An antibody Fv against a bacterial KTSC domain

The antibody covers a surface of a bacterial KTSC domain-containing protein made up of a short helix, the loops around it and the edge of a neighboring sheet. Every structure and outcome described here is computed, with effects on binding predicted by scoring modelled interfaces rather than measured.

Target sequence: MERSPVSSSNVESVGYDEDSETLEVEFKNGTLYQYFDVPQSAFNGLVNADSVGGYLAENIKGVYRYSRV

Starting heavy and light chains: VH: QVQLQQSGPGLVKPSQTLSLTCGISGDSITTPYVWWNWLRQSPSRGLEWLGRTFTAYEPENDYAVSMKSRITINPDTSRNQFSLQLNSVTPEDTAVYYCARQIRDGSGGGGWAADVWGRGTLVTVSS VL: QSVLTQPPSASGTPGQRVTISCSGSSSITGENDVNWYQQVPGKPPKLLIYYNNQRPSGVSDRFSGSKSGTSASLAISGLQSEDEADYYCEAFDGDLEEYVFGGGTKLTVL

Predicted complex (target, then binder):
Amino acid sequence: MERSPVSSSNVESVGYDEDSETLEVEFKNGTLYQYFDVPQSAFNGLVNADSVGGYLAENIKGVYRYSRV
Amino acid sequence: QVQLQQSGPGLVKPSQTLSLTCGISGDSITTPYVWWNWLRQSPSRGLEWLGRTFTAYEPENDYAVSMKSRITINPDTSRNQFSLQLNSVTPEDTAVYYCARQIRDGSGGGGWAADVWGRGTLVTVSS
Amino acid sequence: QSVLTQPPSASGTPGQRVTISCSGSSSITGENDVNWYQQVPGKPPKLLIYYNNQRPSGVSDRFSGSKSGTSASLAISGLQSEDEADYYCEAFDGDLEEYVFGGGTKLTVL
């Protein structure tokens, strides 16, 4: 999945696939996670947030099912 | 009625590892939409959040930035408990340590709140 | 560094209404919901208010919360002697990407 870099203390880059509604997150420790059934509005909220890592922690993590890649 | 039972030594020498365990009764560590947290409280710094783990699948952990280099939170699904390890402690790590359950209300509220707390464990770091 | 600011103390007499403030920045109390905890000496914190203004089951309706802009407020009406405790606000800090607590307010019932 193509990802764009972000400014965050914990997140290196994020990407989104509209067709599968899958959010992919690369963390600075080198791990990759995919979050499933993430609506495009949540992805837009994430990339437009003042803090990408903050949005992720409050609105994505623990809210959507996920898999470590 | 969810209850959290903390255990671990109350005295740790400087440069050693602080280790605590939190047992869960009345809930499962793998419950979806639930984070399991460690916090601490001292007179000089007040209440501090240290980190959390989510274990509905493979563990997903968040740590406070100041703690990331020294902290590990390990879930143990077979024993329905989770542990805290804090490496290289100094007297500044002396505090009452708490474990807590953090939930997100599905009724339209936002964010996460700690609704169940352990009783606390005083850990003193001293030679 | 962003912190949540509370008055260090508050007081009232039985039956009065007391408010405790909690001020943060746009990236903390502006964007994120505020939780409140009550701590009786020698006990762990207890969740009192979550998501700015919601009460958990078992918490008296004498406790209420609100938020306006970056400032949150806890109100206690019909003050009782057992309300004497420390009160902490808490919110997610979007800049630090971690939960932060206010310094606490010691409430004295006169």
């Amino acid at each position: 999945m193509e990802r764009s870099p972000v400014s965050s203390s914990n997140v290196e880059s994020v990407g989104y696939d509209e067709d599968s509604e899958t959010l992919e997150v690369e963390f600075k420790n080198g791990t990759l996670y995919q979050y499933f059934d993430v609506p495009q509005s949540a992805f837009n909220g994430l990339v437009n947030a003042d803090s990408v890592g903050g949005y992720l922690a409050e609105n994505i993590k623990g809210v959507y099912r996920y898999s470590r890649v | 009625q969810v209850q959290l039972q903390q255990s671990g030594p109350g005295l740790v020498k400087p440069s050693q590892t602080l280790s605590l365990t939190c047992g869960i009764s009345g809930d499962s560590i793998t419950t979806p939409y639930v984070w399991w947290n460690w916090l601490r409280q001292s007179p000089s710094r007040g209440l501090e959040w240290l980190g959390r783990t989510f274990t509905a699948y493979e563990p997903e952990n968040d740590y406070a930035v100041s703690m990331k280099s020294r902290i590990t939170i390990n879930p143990d699904t077979s024993r329905n408990q989770f542990s805290l390890q804090l490496n290289s402690v100094t007297p500044e790590d002396t505090a009452v340590y708490y474990c807590a359950r953090q939930i997100r209300d599905g009724s339209g509220g936002g964010g996460w709140a700690a609704d169940v707390w352990g009783r606390g464990t005083l850990v003193t770091v001293s030679s | 560094q962003s912190v949540l600011t509370q008055p260090p103390s508050a007081s009232g007499t039985p039956g009065q209404r007391v408010t405790i403030s909690c001020s943060g920045s746009s990236s903390i109390t502006g964007e994120n919901d505020v939780n409140w905890y009550q701590q009786v000496p020698g006990k762990p914190p207890k969740l009192l208010i979550y998501y700015n203004n919601q009460r958990p089951s078992g918490v008296s309706d004498r406790f209420s919360g609100s938020k306006s802009g970056t400032s949150a407020s806890l109100a206690i009406s019909g003050l009782q002697s057992e309300d004497e405790a420390d009160y902490y606000c808490e919110a997610f800090d979007g800049d630090l990407e971690e939960y932060v607590f206010g310094g606490g307010t010691k409430l004295t019932v006169l």

Residues are numbered sequentially along each chain. The light chain meets the target's S8 to N10 loop, its D50 and S51, and the helix from G53 to E58. The heavy chain covers the end of that helix, the K61 to V63 loop and the strand bearing Y66. Each candidate is made from the incumbent, the best design so far, and compared with it.

The first candidate combines heavy F54M and E58K in CDR-H2 and is predicted to destabilize the complex severely. In the starting design, heavy F54 rests against target G62 and Y66, while the backbone of heavy E58 hydrogen-bonds to target Y66. The variant yields no reliable binding geometry. Losing the flat ring or reversing the charge could each be responsible.

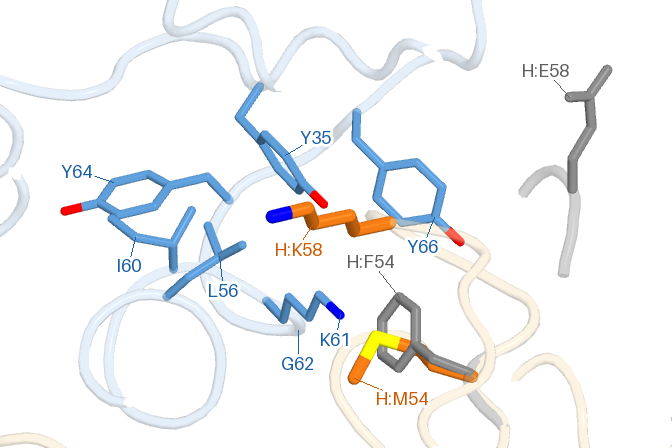
Heavy F54M and E58K on the earlier pose, near target K61, G62 and Y66, with old side chains gray, new ones orange and target residues blue. The close-ups each come from a single predicted structure, whose polar contacts are dashed; some don't hold up in repeat predictions, and the text doesn't count them.

Heavy E60L, also in CDR-H2, scores above the incumbent. The glutamate hydrogen-bonds to target Y35 and lies against target K61 and Y66. Leucine gives up the hydrogen bond, keeps the other two contacts and adds target Y33. Two aromatic rings and the hydrocarbon stem of a lysine plausibly suit a nonpolar side chain better than a carboxylate, which is costly to strip of water. Heavy L60 is carried forward.

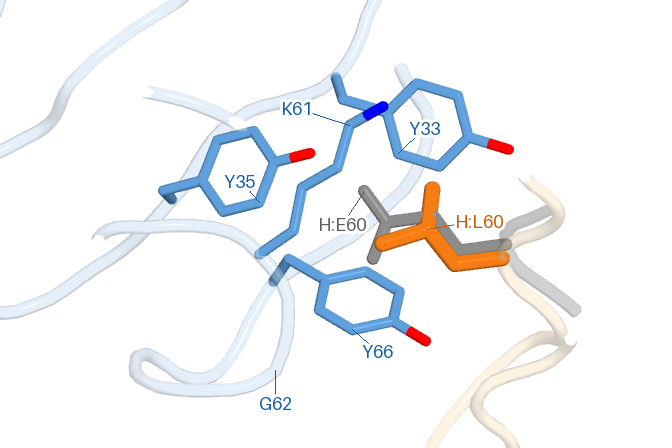
Heavy E60L among target Y33, Y35, K61 and Y66.

Heavy V34T together with light F92L is expected to help. Heavy position 34, in CDR-H1, has no persistent contact before or after. Light L92, in CDR-L3, covers the same target residues as the phenylalanine, G54, A57 and E58. The gains appear nearby: light E31 bonds to the backbone of target D50, the light D95 backbone bonds to target S9, and light E97 settles against that serine. The smaller leucine may let the light chain seat more closely, though neither substitution is tested alone. Both join the incumbent.

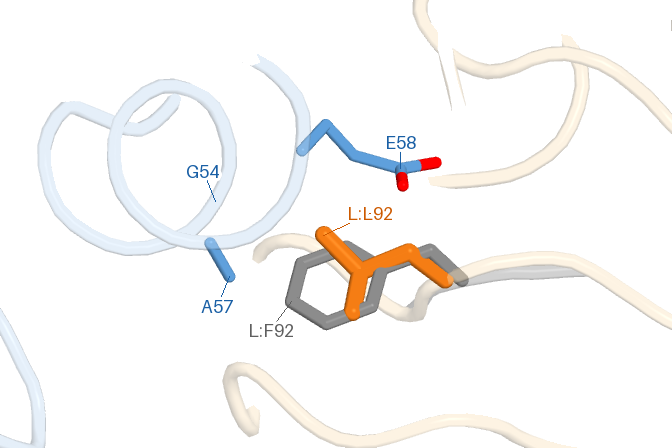
Light F92L beside target G54, A57 and E58.

Light L92T with light E97Q is far inferior by the score. Threonine gains a hydrogen bond to target E58 but no longer covers G54 and A57. Light E97, also in CDR-L3, bonds to target S8 and N10 and to the backbone of S9 and N10; glutamine keeps a bond to N10 and finds the backbone of target G53. The bonds from heavy K68 to target N10 and from light Y99 to target E58 also disappear. The new hydrogen bonds seem poor compensation for the lost packing and carboxylate network.

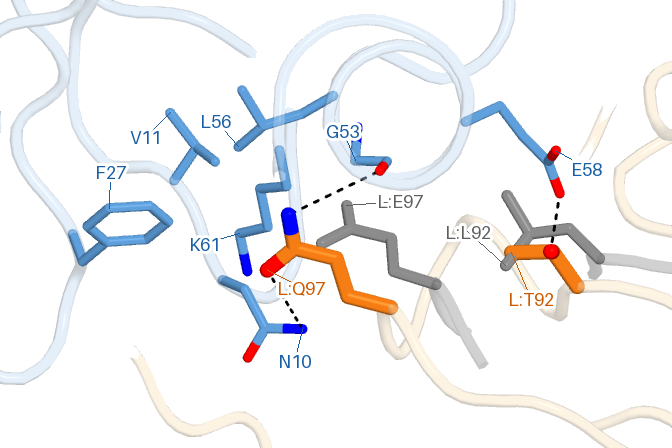
Light L92T and E97Q with target N10, G53 and E58.

The combination of light S26E, E31A and E97D scores far below the incumbent. In CDR-L1, light S26 has no regular partner, whereas E31 bonds to the backbone of target D50 despite their like charges. Alanine cannot offer a side-chain bond there, and aspartate at light 97 may fall short of the S8 to N10 loop. These remain conjectures, since the variant cannot be placed with confidence.

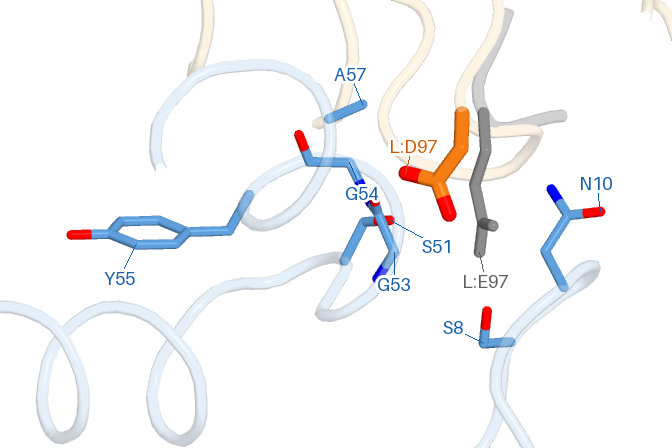
Light E97D on the earlier pose, near target S8, N10, S51 and G53.

Light L92N on its own is predicted to destabilize the complex greatly. Leucine lies across target G54, A57 and E58, but asparagine holds no lasting contact, and heavy R104 loses a hydrogen bond to target N59. The two side chains are similar in size, which points to polarity as the problem. A helix face of glycine and alanine appears to favor a nonpolar cover.

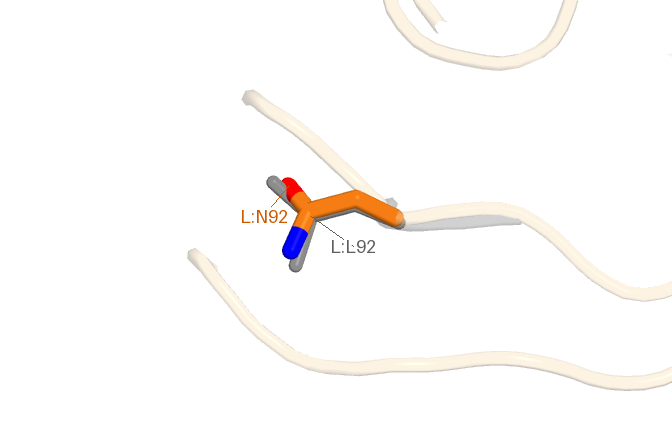
Light L92N, with the earlier binder laid onto the new pose and no target residue near enough to draw.

A candidate carrying heavy Y33R, heavy G111D and light Y99A is expected to hurt considerably. Heavy Y33, in CDR-H1, leans on target V63, which arginine only grazes. Heavy D111 brings a negative charge from CDR-H3 close to target E58, while the alanine in CDR-L3 removes the tyrosine's hydrogen bond and packing with that same glutamate. Light E97 gains a bond to the target G53 backbone, but light E31 loses its bond to D50 and light L92 leaves A57. Exchanging a donor for a like charge beside target E58 is a likely contributor.

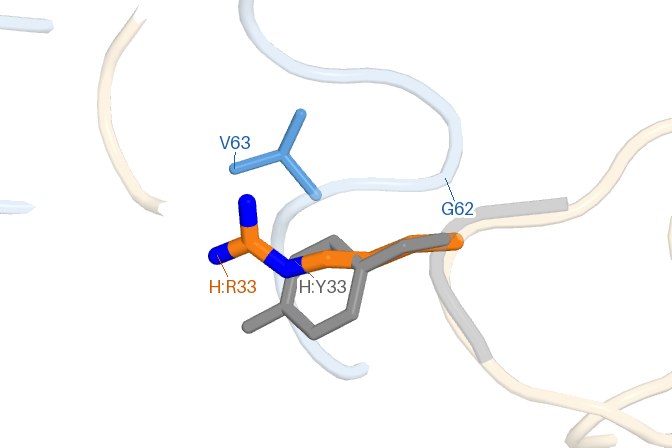
Heavy Y33R next to target G62 and V63.

With heavy E58R as its only substitution, the next candidate scores well below the incumbent. The glutamate bonds through its backbone to target Y66 and also bonds to the backbone of target R68. With arginine, no dependable pose emerges. Lysine here was also part of a heavy loss, so a long cation may be poorly suited to a target strand that already carries R65 and R68.

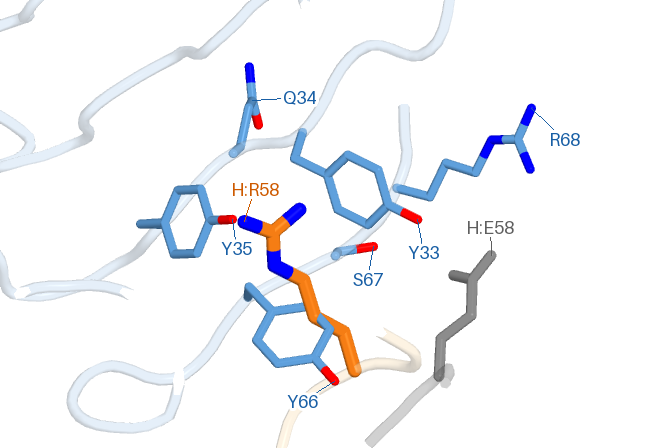
Heavy E58R on the earlier pose, near target Y33, Y66, S67 and R68.

Heavy Y33L paired with light E31F is markedly inferior by the score. The pair removes the ring that meets target V63 and puts a hydrophobic ring where the glutamate bonds to the D50 backbone. Relieving the like-charge pairing with target D50 is not enough to offset this. The binding mode is uncertain, so the loss cannot be traced to either site.

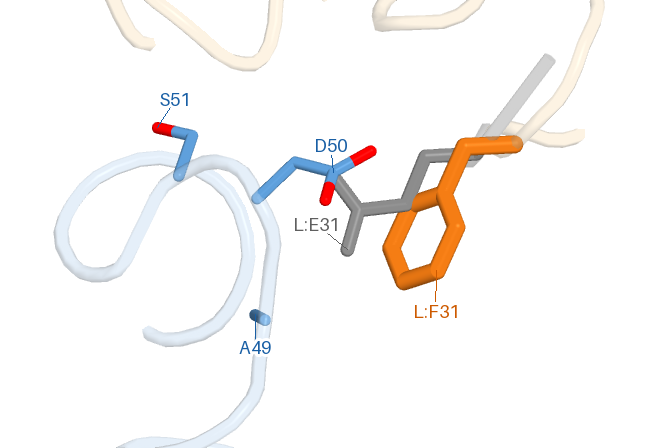
Light E31F on the earlier pose, beside target A49, D50 and S51.

Light S26R and Y99D together are predicted to destabilize the complex sharply, and the model finds no convincing arrangement. Light S26 has no steady contact to lose, but light Y99 both touches and hydrogen-bonds to target E58. An aspartate would face that carboxylate with another, which makes it the likelier culprit.

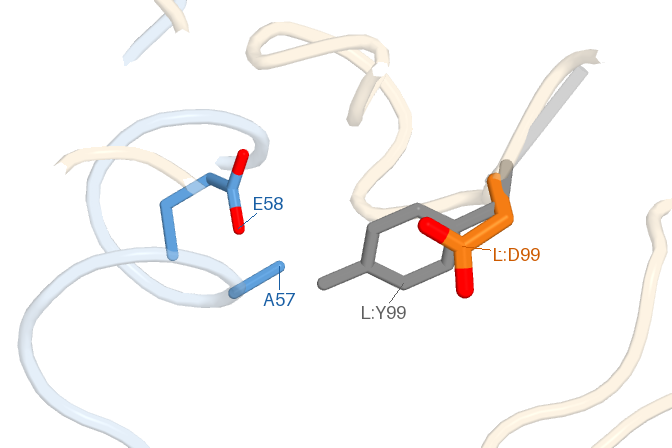
Light Y99D on the earlier pose, near target A57 and E58.

Light G94S, in CDR-L3, scores below the incumbent. Serine preserves the backbone hydrogen bond to target S51, and the only contact lost is the bond from light E31 to the D50 backbone. Glycine may permit a loop shape that serine strains, but the contacts do not settle the matter.

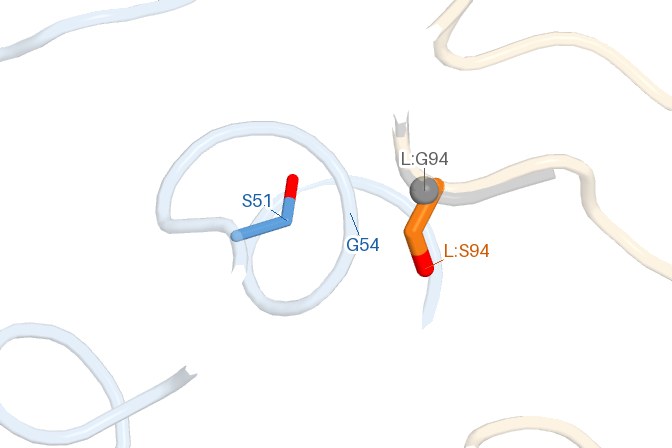
Light G94S near target S51 and G54.

Heavy T34V, heavy R104Y and light E31S are jointly expected to hurt a great deal. The first restores the starting valine at a position without steady contacts. Heavy R104, in CDR-H3, bonds to the target E58 backbone and to N59 while lying against V63, and tyrosine lacks its multiple donors. Serine shortens the light-chain side chain facing target D50. No trustworthy pose is available to separate these effects.

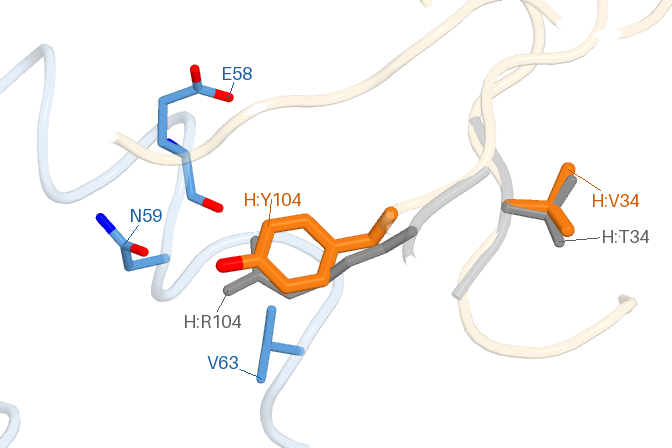
Heavy R104Y and T34V on the earlier pose, with target E58, N59 and V63.

Heavy G111D, light L92Y and light Y99H give a candidate that scores far below the incumbent. All three positions adjoin target E58. The substitutions add a like charge, enlarge the residue covering target G54 and A57, and shorten a hydrogen-bond donor. Repulsion and crowding are both possible, but the variant's placement is too uncertain to show either.

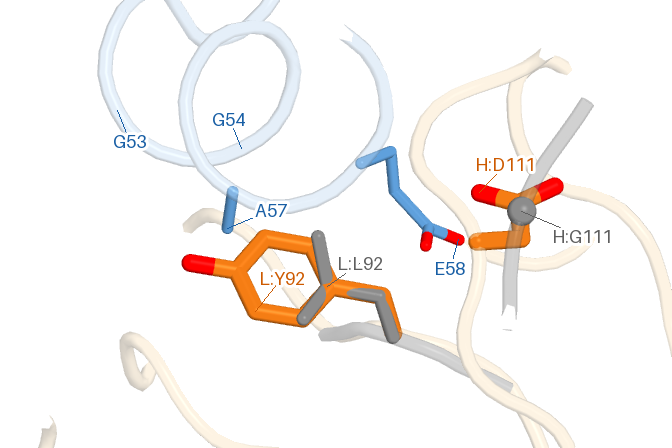
Light L92Y and heavy G111D on the earlier pose, by target G53, G54, A57 and E58.

The set of heavy R52F, heavy E58D and light E31Q is greatly inferior by the score, with no well-defined pose. Heavy R52, in CDR-H2, donates a hydrogen bond to the target A57 backbone, which a phenyl ring cannot do. The other two substitutions are conservative, shortening the acid near target R68 and neutralizing the one near target D50, but they cannot be judged apart from the arginine's removal.

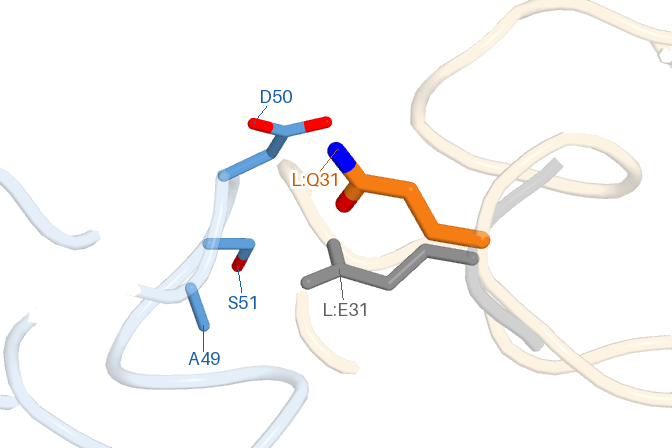
Light E31Q on the earlier pose, next to target A49, D50 and S51.

Heavy T55I, heavy Y57G and light N32W are together predicted to stabilize the complex. In CDR-L1, the asparagine only brushes target E58, whereas tryptophan spreads over G54 and E58. In CDR-H2, isoleucine makes a marginal new contact with target Y66, and glycine gives up the tyrosine's packing on R65 and Y66. New hydrogen bonds run from the heavy A56 backbone to target Y66 and from the heavy P59 backbone to target Y33.

There are losses too: heavy W35 leaves target G62, and the bonds from heavy E58 to target R68 and from light E31 to target D50 lapse. Wider coverage of the helix and a loop freer to meet the sheet may outweigh these, though no single substitution can be credited. All three are kept.

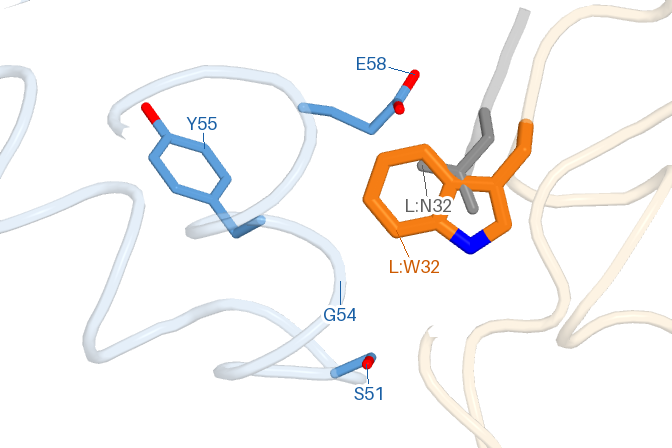
Light N32W with target S51, G54, Y55 and E58.

Heavy W35P with heavy L60V scores much lower than the new incumbent and has no credible pose. Heavy W35, in CDR-H1, rests on target K61, and heavy L60 touches target Y33, K61 and Y66. Both replacements withdraw nonpolar surface from around the lysine, and proline may also distort the backbone.

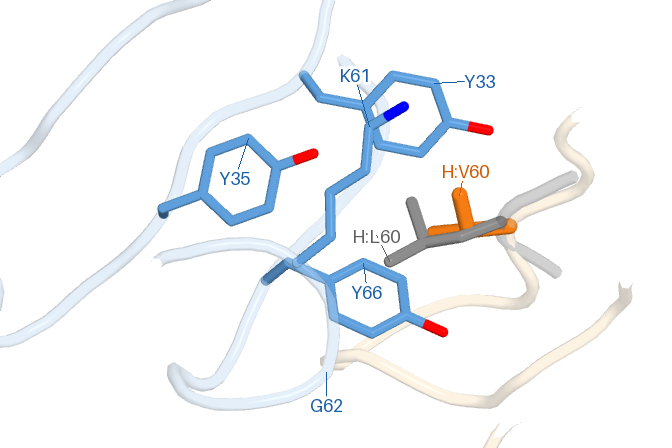
Heavy L60V on the earlier pose, among target Y33, Y35, K61 and Y66.

Heavy R52I combined with light Y99H is expected to hurt substantially. Isoleucine cannot reproduce the arginine's bond to the target A57 backbone, and histidine may not reach target E58 as tyrosine does. Two neighboring polar anchors are thus at risk, although the model offers no firm structure to confirm it.

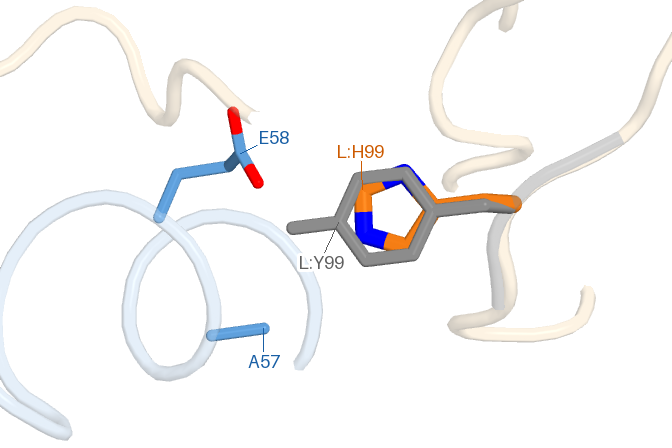
Light Y99H on the earlier pose, beside target A57 and E58.

The best design overall carries heavy V34T, T55I, Y57G and E60L with light N32W and F92L. It scores far above the starting antibody, and its interface is predicted with confidence.

Final heavy and light chains: VH: QVQLQQSGPGLVKPSQTLSLTCGISGDSITTPYTWWNWLRQSPSRGLEWLGRTFIAGEPLNDYAVSMKSRITINPDTSRNQFSLQLNSVTPEDTAVYYCARQIRDGSGGGGWAADVWGRGTLVTVSS VL: QSVLTQPPSASGTPGQRVTISCSGSSSITGEWDVNWYQQVPGKPPKLLIYYNNQRPSGVSDRFSGSKSGTSASLAISGLQSEDEADYYCEALDGDLEEYVFGGGTKLTVL

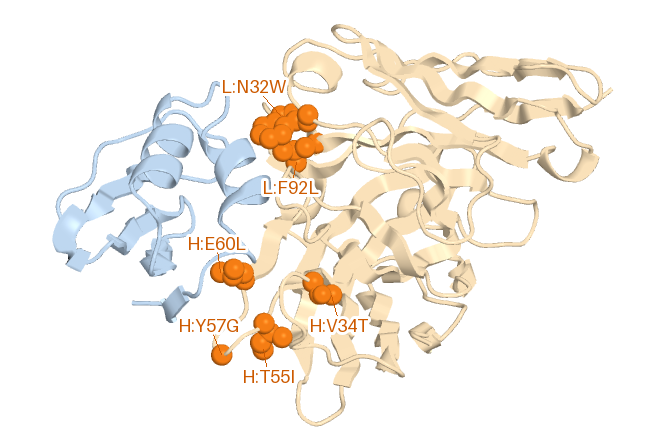
The final complex, with the target pale blue, the binder pale orange and the side chains that differ from the start as orange spheres.

The predictions favor nonpolar side chains on two patches of this target. Leucine at heavy 60 suits the patch formed by target Y33, K61 and Y66, and leucine at light 92, joined by tryptophan at light 32, covers the helix around target G54 and E58. The rings of heavy Y33, W35 and F54 meet the target's K61 to V63 loop, while the CDR-H2 backbone bonds to the sheet.

Around these patches, the favored designs keep their polar partners. Heavy R52, R104 and W112 bond to the target backbone at A57 and E58, light Y99 bonds to target E58, and light E97 engages the S8 to N10 loop. From the framework, heavy D62 forms a salt bridge with target K61 and heavy K68 bonds to target N10. The clearest things to avoid, each tested singly, are asparagine at light 92, arginine at heavy 58 and, to a lesser degree, serine at light 94. Adding acids beside target E58, or replacing heavy R52, heavy R104, or light E31, E97 or Y99, is also disfavored, though that evidence comes only from combined substitutions.